The target is a HIT domain-containing protein from an Acidobacteriota bacterium.

Target sequence: MSCELCDALQRTGDLVFEDDHTAVVLHNDWSIRGHAMIVAKRHVENSSDLAEDEWLHFTRVWHRAERVLIELTNADRVIALKLGLKTPHLHVHLYPVSKTATREDVFSIINVQTQVPRDEGLVLDTARRLNEHSFGHGPIRNHS

Starting nanobody, numbered sequentially along the chain: EVQLVESGGGLVQAGGSLRLSCVASGIDVSKYILAWYRQPPGNERDWVATIGPKGTNYADSVKGRFTVSRDNAKNTLYLQMNSLEPEDTATYYCWDNLRNIWGQGTLVTVSS

Computed backbone of the complex, before any changes:
Amino acid sequence: MSCELCDALQRTGDLVFEDDHTAVVLHNDWSIRGHAMIVAKRHVENSSDLAEDEWLHFTRVWHRAERVLIELTNADRVIALKLGLKTPHLHVHLYPVSKTATREDVFSIINVQTQVPRDEGLVLDTARRLNEHSFGHGPIRNHS
Amino acid sequence: EVQLVESGGGLVQAGGSLRLSCVASGIDVSKYILAWYRQPPGNERDWVATIGPKGTNYADSVKGRFTVSRDNAKNTLYLQMNSLEPEDTATYYCWDNLRNIWGQGTLVTVSS
Repeated sequence: MSCELCDALQRTGDLVFEDDHTAVVLHNDWSIRGHAMIVAKRHVENSSDLAEDEWLHFTRVWHRAERVLIELTNADRVIALKLGLKTPHLHVHLYPVSKTATREDVFSIINVQTQVPRDEGLVLDTARRLNEHSFGHGPIRNHS
Repeated sequence: EVQLVESGGGLVQAGGSLRLSCVASGIDVSKYILAWYRQPPGNERDWVATIGPKGTNYADSVKGRFTVSRDNAKNTLYLQMNSLEPEDTATYYCWDNLRNIWGQGTLVTVSS
């Protein structure tokens, strides 16, 4: 049985960020605008299966992705969800939400009881923002 | 190995049009996110436009004037620039988002 996320990592057109250890995708079906996933490139099932340096790197990508998503969606919170029951491959869902969202709203989003159109402009902006900074500078840009 | 080669730059009068090309090798342009950036003389590089498999996006300063597109058969990305202004004078670069690979650039000069 093949892993759906291992297969998705080979289809690079869906990735908004990738390095040696971690990838970021924006989900194909949005229950909320900006639904993203942080995906470990090595097939492990739990975060504790990563070596410590892999886990630290995974969390740095998550930290950066959260900030970018908050800025681009004007969210107040990013709900992080690690399940892995249907797809036993380490990934964390990120759901940008308003601070006014109720617990019921959050559960509706997580359970895919809401649906919004995928915004391709946001996908492309997220990809740009994740790769422009310390992860991906151009040949001429200099800070000093 | 991925390579990006820009061409089509030149001198154009304000109000004119120019089409830039970015020929890619080592990737399939239909499946990846690619972008145009520009560097005005003496300034930092600025984002211009991005194209992905399912859409495009533009910097506010070029919306309505510039169009990014691709020809999958030629594995080539285009930037159509209309209603050019002197402020559009820059070296224009093609960029592979995921691989952080740049072309060498093509100079566009817009004279008043």

Every structure and outcome here was computed, and none was checked by experiment.

## N97I in CDR3

The first mutant replaced the binder's Asn97, which lay against Ala127 and Asn131 on a target helix, with isoleucine. The modelled interface improved, and N97I became the running best. Ile97 kept those partners and also reached the target's Arg128, while the binder's Leu98 picked up Val16. A branched hydrocarbon probably covers this patch better than a polar amide.

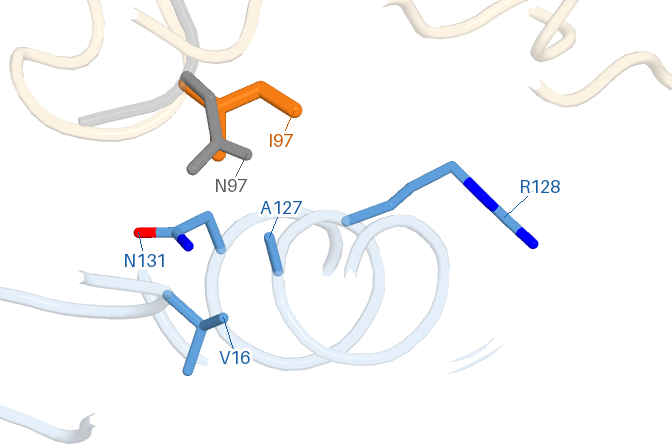
N97I near the target's Val16, Ala127, Arg128 and Asn131, with the old side chain gray, the new one orange and target residues blue. Only one of the repeated predictions is pictured each time, with dashes for its possible hydrogen bonds; some don't hold up in repeat predictions, and the text doesn't count them.

## I33S in CDR1

The binder's Ile33 rested on the target's Leu124 and Ala127. Swapping it for serine was predicted to be strongly deleterious, and the mutant had no reliable docking position. A small hydroxyl side chain probably left these nonpolar residues uncovered.

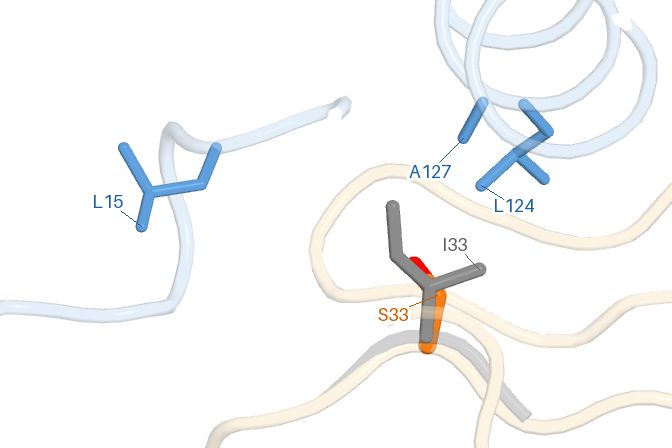
I33S laid onto the earlier design's pose, with the target's Leu15, Leu124 and Ala127.

## I97F in CDR3

Phenylalanine went in for the binder's Ile97, which touched the target's Ala127, Arg128 and Asn131. The modelled interface deteriorated sharply. Phe97 reached the same residues, but the nanobody shifted and its Leu98 lost Val16. Both side chains are hydrophobic, so the ring's size and shape were the likely problem.

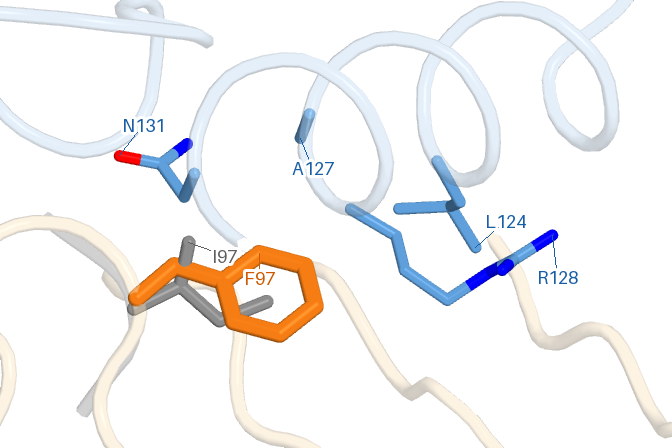
I97F beside the target's Leu124, Ala127, Arg128 and Asn131.

## N100L in CDR3

The binder's Asn100, which only grazed the target's Phe135, became leucine. The swap was predicted to be highly deleterious, leaving no dependable placement on the target. Losing so faint a contact does not explain that result.

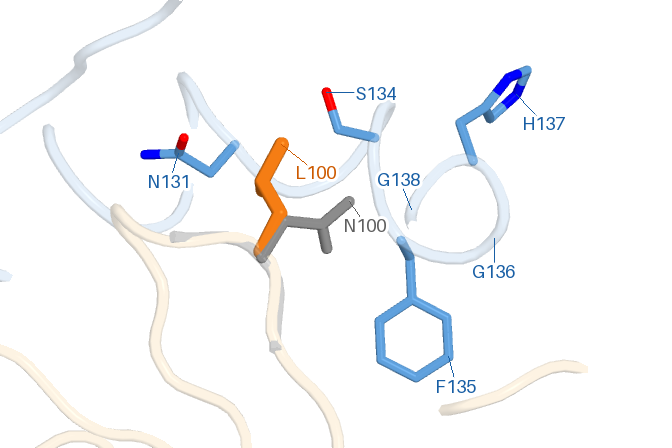
N100L with the target's Asn131 and the stretch from Ser134 to Gly138.

## N100Y in CDR3

Tyrosine was next to replace the binder's Asn100 and its light touch on the target's Phe135. Here too the modelled interface deteriorated badly. Tyr100 hydrogen-bonded to the target's Asn131 and leaned on Ser134, but the nanobody moved and its Ile97 came off Ala127. The new contacts may have come at the expense of the existing fit.

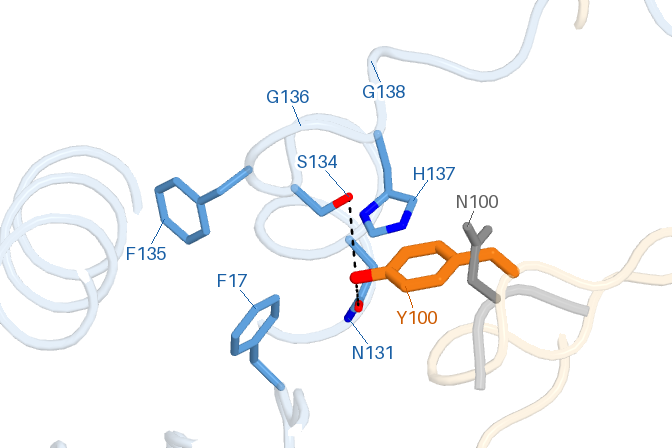
N100Y near the target's Phe17, Asn131, Ser134 and Phe135.

## G55I in CDR2

This mutant put isoleucine in place of the binder's Gly55, which just brushed the target's Leu124. The prediction was strongly deleterious, with no trustworthy bound arrangement. Glycine permits backbone angles that isoleucine resists, so the swap may have strained the loop, or there may simply have been no room.

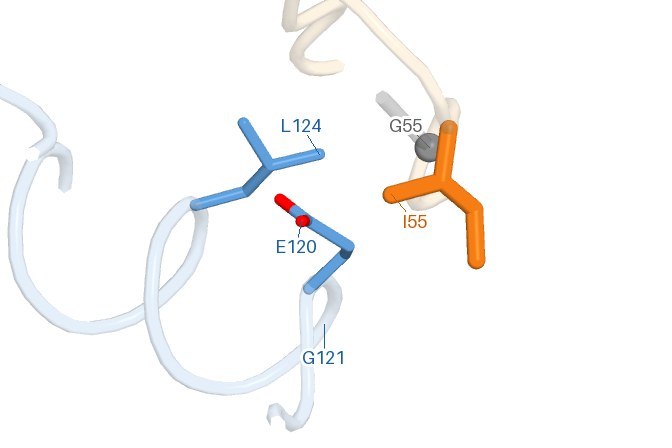
G55I next to the target's Glu120, Gly121 and Leu124.

## L34M in CDR1

The binder's Leu34, which had no consistent contact with the target, was changed to methionine. This was predicted to be neutral, and the running best stayed as it was. Met34 made no lasting contact either, although the binder's Ile97 lost Ala127. Exchanging similar nonpolar residues away from the interface apparently mattered little.

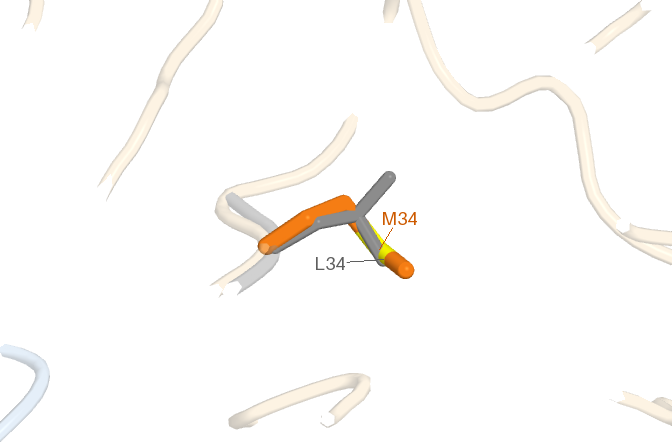
L34M, with no target residue close enough to be drawn.

## I97S in CDR3

Serine took the place of the binder's Ile97, which lay across the target's Ala127, Arg128 and Asn131. The modelled interface deteriorated. Ser97 made only a glancing contact with Asn131, and the binder's Leu98 gained the target's Thr12 and Glu18. Serine seems too short to cover the helix surface.

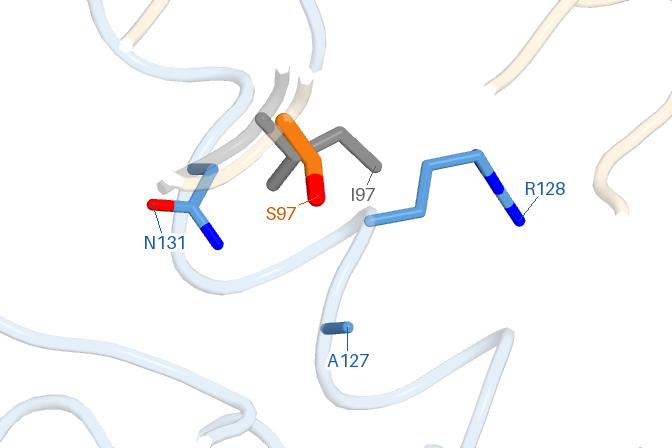
I97S facing the target's Ala127, Arg128 and Asn131.

## K54D in CDR2

The binder's Lys54 sat against the target's Glu120, close to the similarly positive Arg118. Reversing its charge with aspartate was predicted to be deleterious. Asp54 still touched Glu120, now pairing negative with negative, and the binder's Leu98 lost Leu15. The swap probably traded one repulsion for a more costly one.

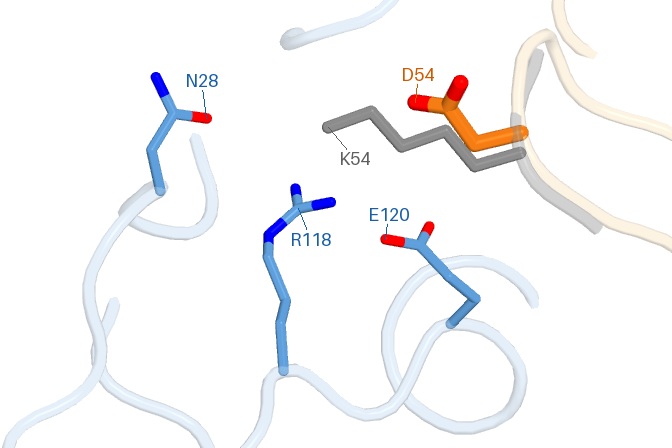
K54D with the target's Asn28, Arg118 and Glu120.

## L98W in CDR3

The binder's Leu98, nestled against the target's Leu15, Val16 and Phe17, was enlarged to tryptophan. A steep deterioration of the modelled interface followed. The nanobody shifted, and Trp98 retained only Leu15, suggesting that the double ring could not settle where leucine had.

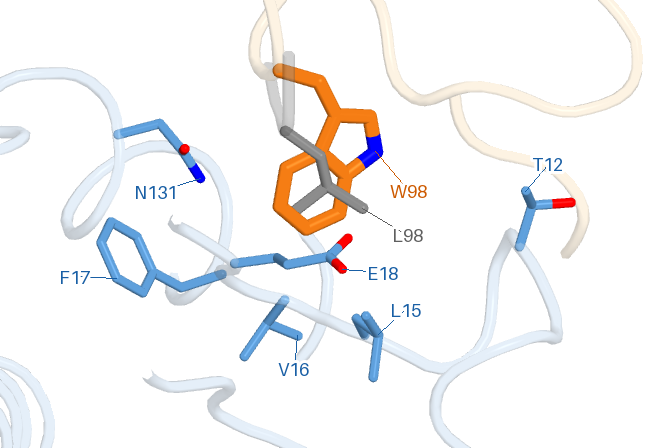
L98W near the target's Thr12, Leu15, Val16 and Phe17.

## L98S in CDR3

The same binder leucine, in contact with the target's Leu15, Val16 and Phe17, was shrunk to serine. This was also predicted to be strongly deleterious. Ser98 touched Leu15 and Phe17, and its backbone hydrogen-bonded to that of Glu18, but Val16 was lost and the binder's Trp95 came away from Glu132. The new bond apparently could not compensate.

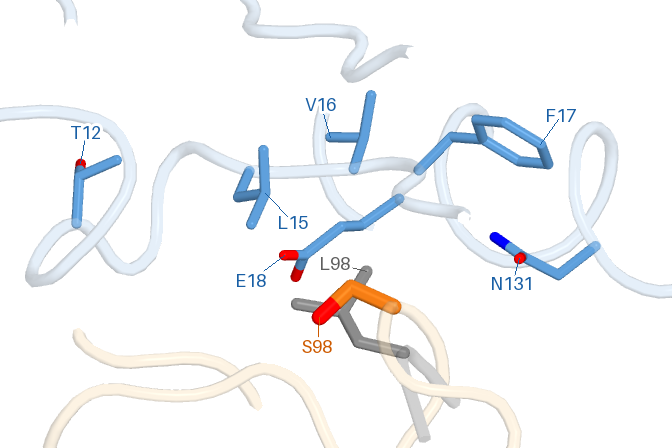
L98S among the target's Leu15, Val16, Phe17 and Glu18.

## N57L in CDR2

Leucine replaced the binder's Asn57, which hydrogen-bonded to the target's Asp125. The modelled interface was essentially unchanged, and the swap was not kept. Leu57 lay along the target's Gly121, Leu124 and Asp125, so added packing may have roughly balanced the missing hydrogen bond.

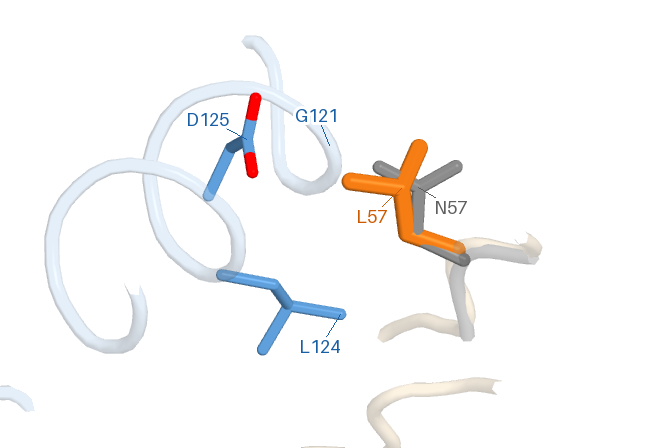
N57L alongside the target's Gly121, Leu124 and Asp125.

## N100D in CDR3

The binder's Asn100, at the fringe of the target's Phe135, was swapped for aspartate, which has nearly the same shape but a negative charge. The predicted effect was severely deleterious, and no convincing complex emerged. With leucine and tyrosine also faring poorly, the neutral amide may help shape CDR3, though the contacts do not establish this.

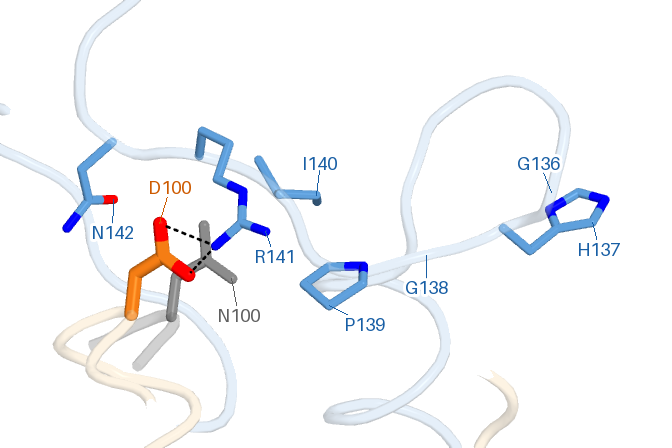
N100D near the target's stretch from Gly136 to Asn142.

## Y32H in CDR1

The binder's Tyr32 rested against the target's Thr12. Exchanging it for histidine was predicted to be beneficial, and Y32H joined N97I in the running best. His32 still touched Thr12, while the binder's Leu98 lost Phe17. The smaller ring may sit more comfortably here, but the contacts offer no clear reason for the gain.

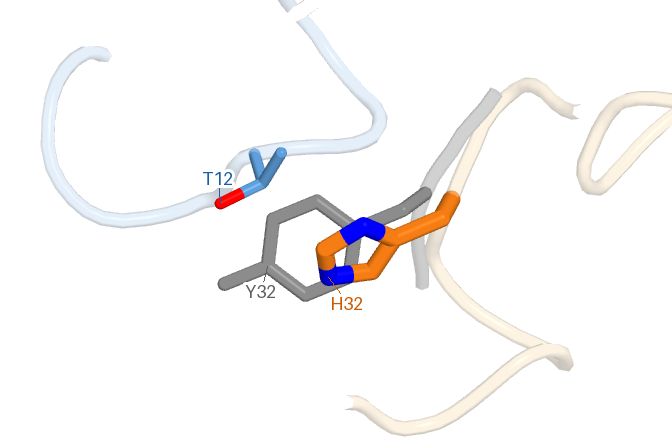
Y32H beside the target's Thr12.

## I97H in CDR3

Histidine was then tried in place of the binder's Ile97, which still covered the target's Ala127, Arg128 and Asn131. The modelled interface deteriorated greatly. His97 hydrogen-bonded to the backbone of the target's Leu15 and Val16 but lost Arg128 as the nanobody shifted. The binder's His32 gained a hydrogen bond to Thr12 and its Leu98 changed partners, while its Tyr37 left Arg128 and its Trp102 left Ile140. As with phenylalanine, a ring seemed to disturb the overall fit.

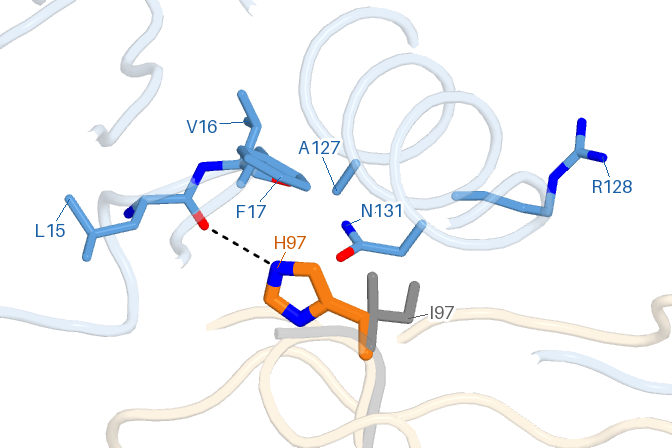
I97H with the target's Leu15, Val16, Ala127, Arg128 and Asn131.

## L98N in CDR3

The binder's Leu98, now touching the target's Leu15 and Val16, became asparagine. The modelled interface improved, and L98N was added to the running best. Asn98 lay against the target's Thr12 and hydrogen-bonded to the backbone of Thr12 and Leu15. The nanobody shifted, bringing its Ile33 and Pro53 onto Gly13 and taking its Tyr37, Trp95 and Trp102 off Phe135. Asparagine is close to leucine in size, and its amide probably reaches backbone groups that serine is too short for, although serine was tried before Y32H was present.

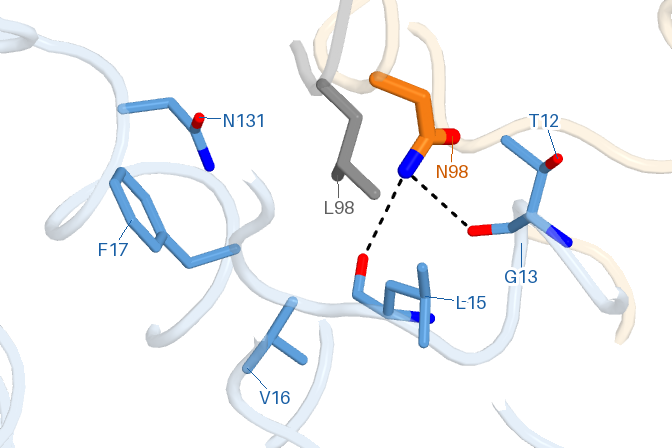
L98N near the target's Thr12, Gly13, Leu15 and Val16.

## I97K in CDR3

Lysine was substituted for the binder's Ile97, seated on the target's Ala127, Arg128 and Asn131. The swap was predicted to be very deleterious, and the mutant could not be placed with confidence. A long, positively charged side chain probably suits neither the limited space nor the neighboring Arg128.

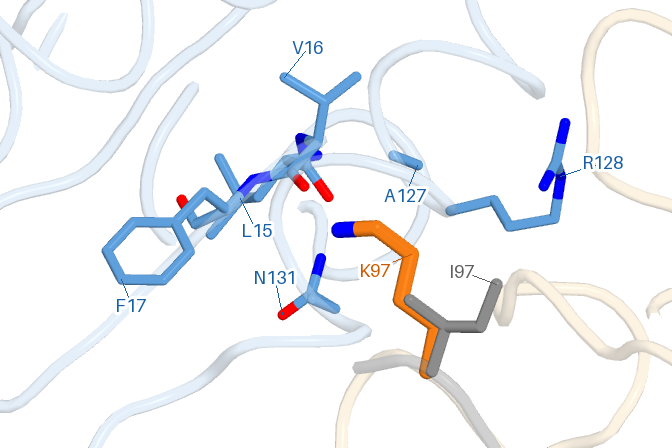
I97K laid onto the earlier design's pose, with the target's Ala127, Arg128 and Asn131.

## What this target wants

The best design carried Y32H, N97I and L98N, and its confidently modelled interface was far better than that of the starting nanobody.

Final sequence: EVQLVESGGGLVQAGGSLRLSCVASGIDVSKHILAWYRQPPGNERDWVATIGPKGTNYADSVKGRFTVSRDNAKNTLYLQMNSLEPEDTATYYCWDINRNIWGQGTLVTVSS

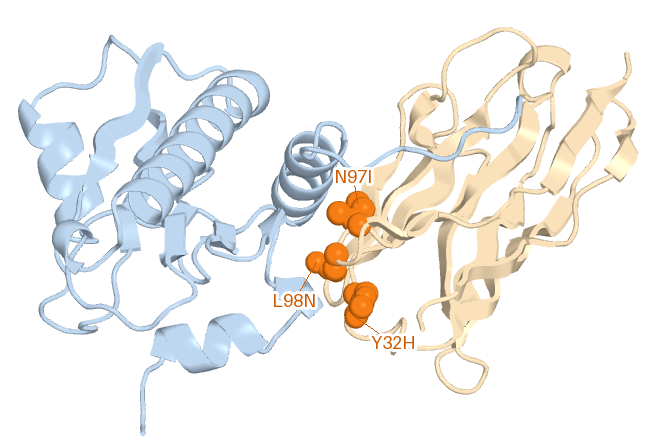
The final complex, with the target pale blue, the binder pale orange and the side chains changed from the start as orange spheres.

The predictions favor compact, branched hydrophobic side chains against the target helix bearing Leu124, Ala127, Arg128 and Asn131. The binder's Ile33 and Ile97 filled that role: serine fared poorly at both positions, and rings or lysine fared worse still at 97. The binder's Tyr37, Trp47, Thr50 and Trp95 also met this helix, though they were never varied.

Around the target's Thr12 to Leu15, the predictions favor histidine over tyrosine at binder position 32 and a backbone-bonding asparagine at 98, where tryptophan and serine were costly. Position 57 accepted either asparagine or leucine. Elsewhere in the binder, they favor keeping Gly55 and Asn100 despite their faint contacts, and avoiding aspartate at 54, beside the target's Glu120.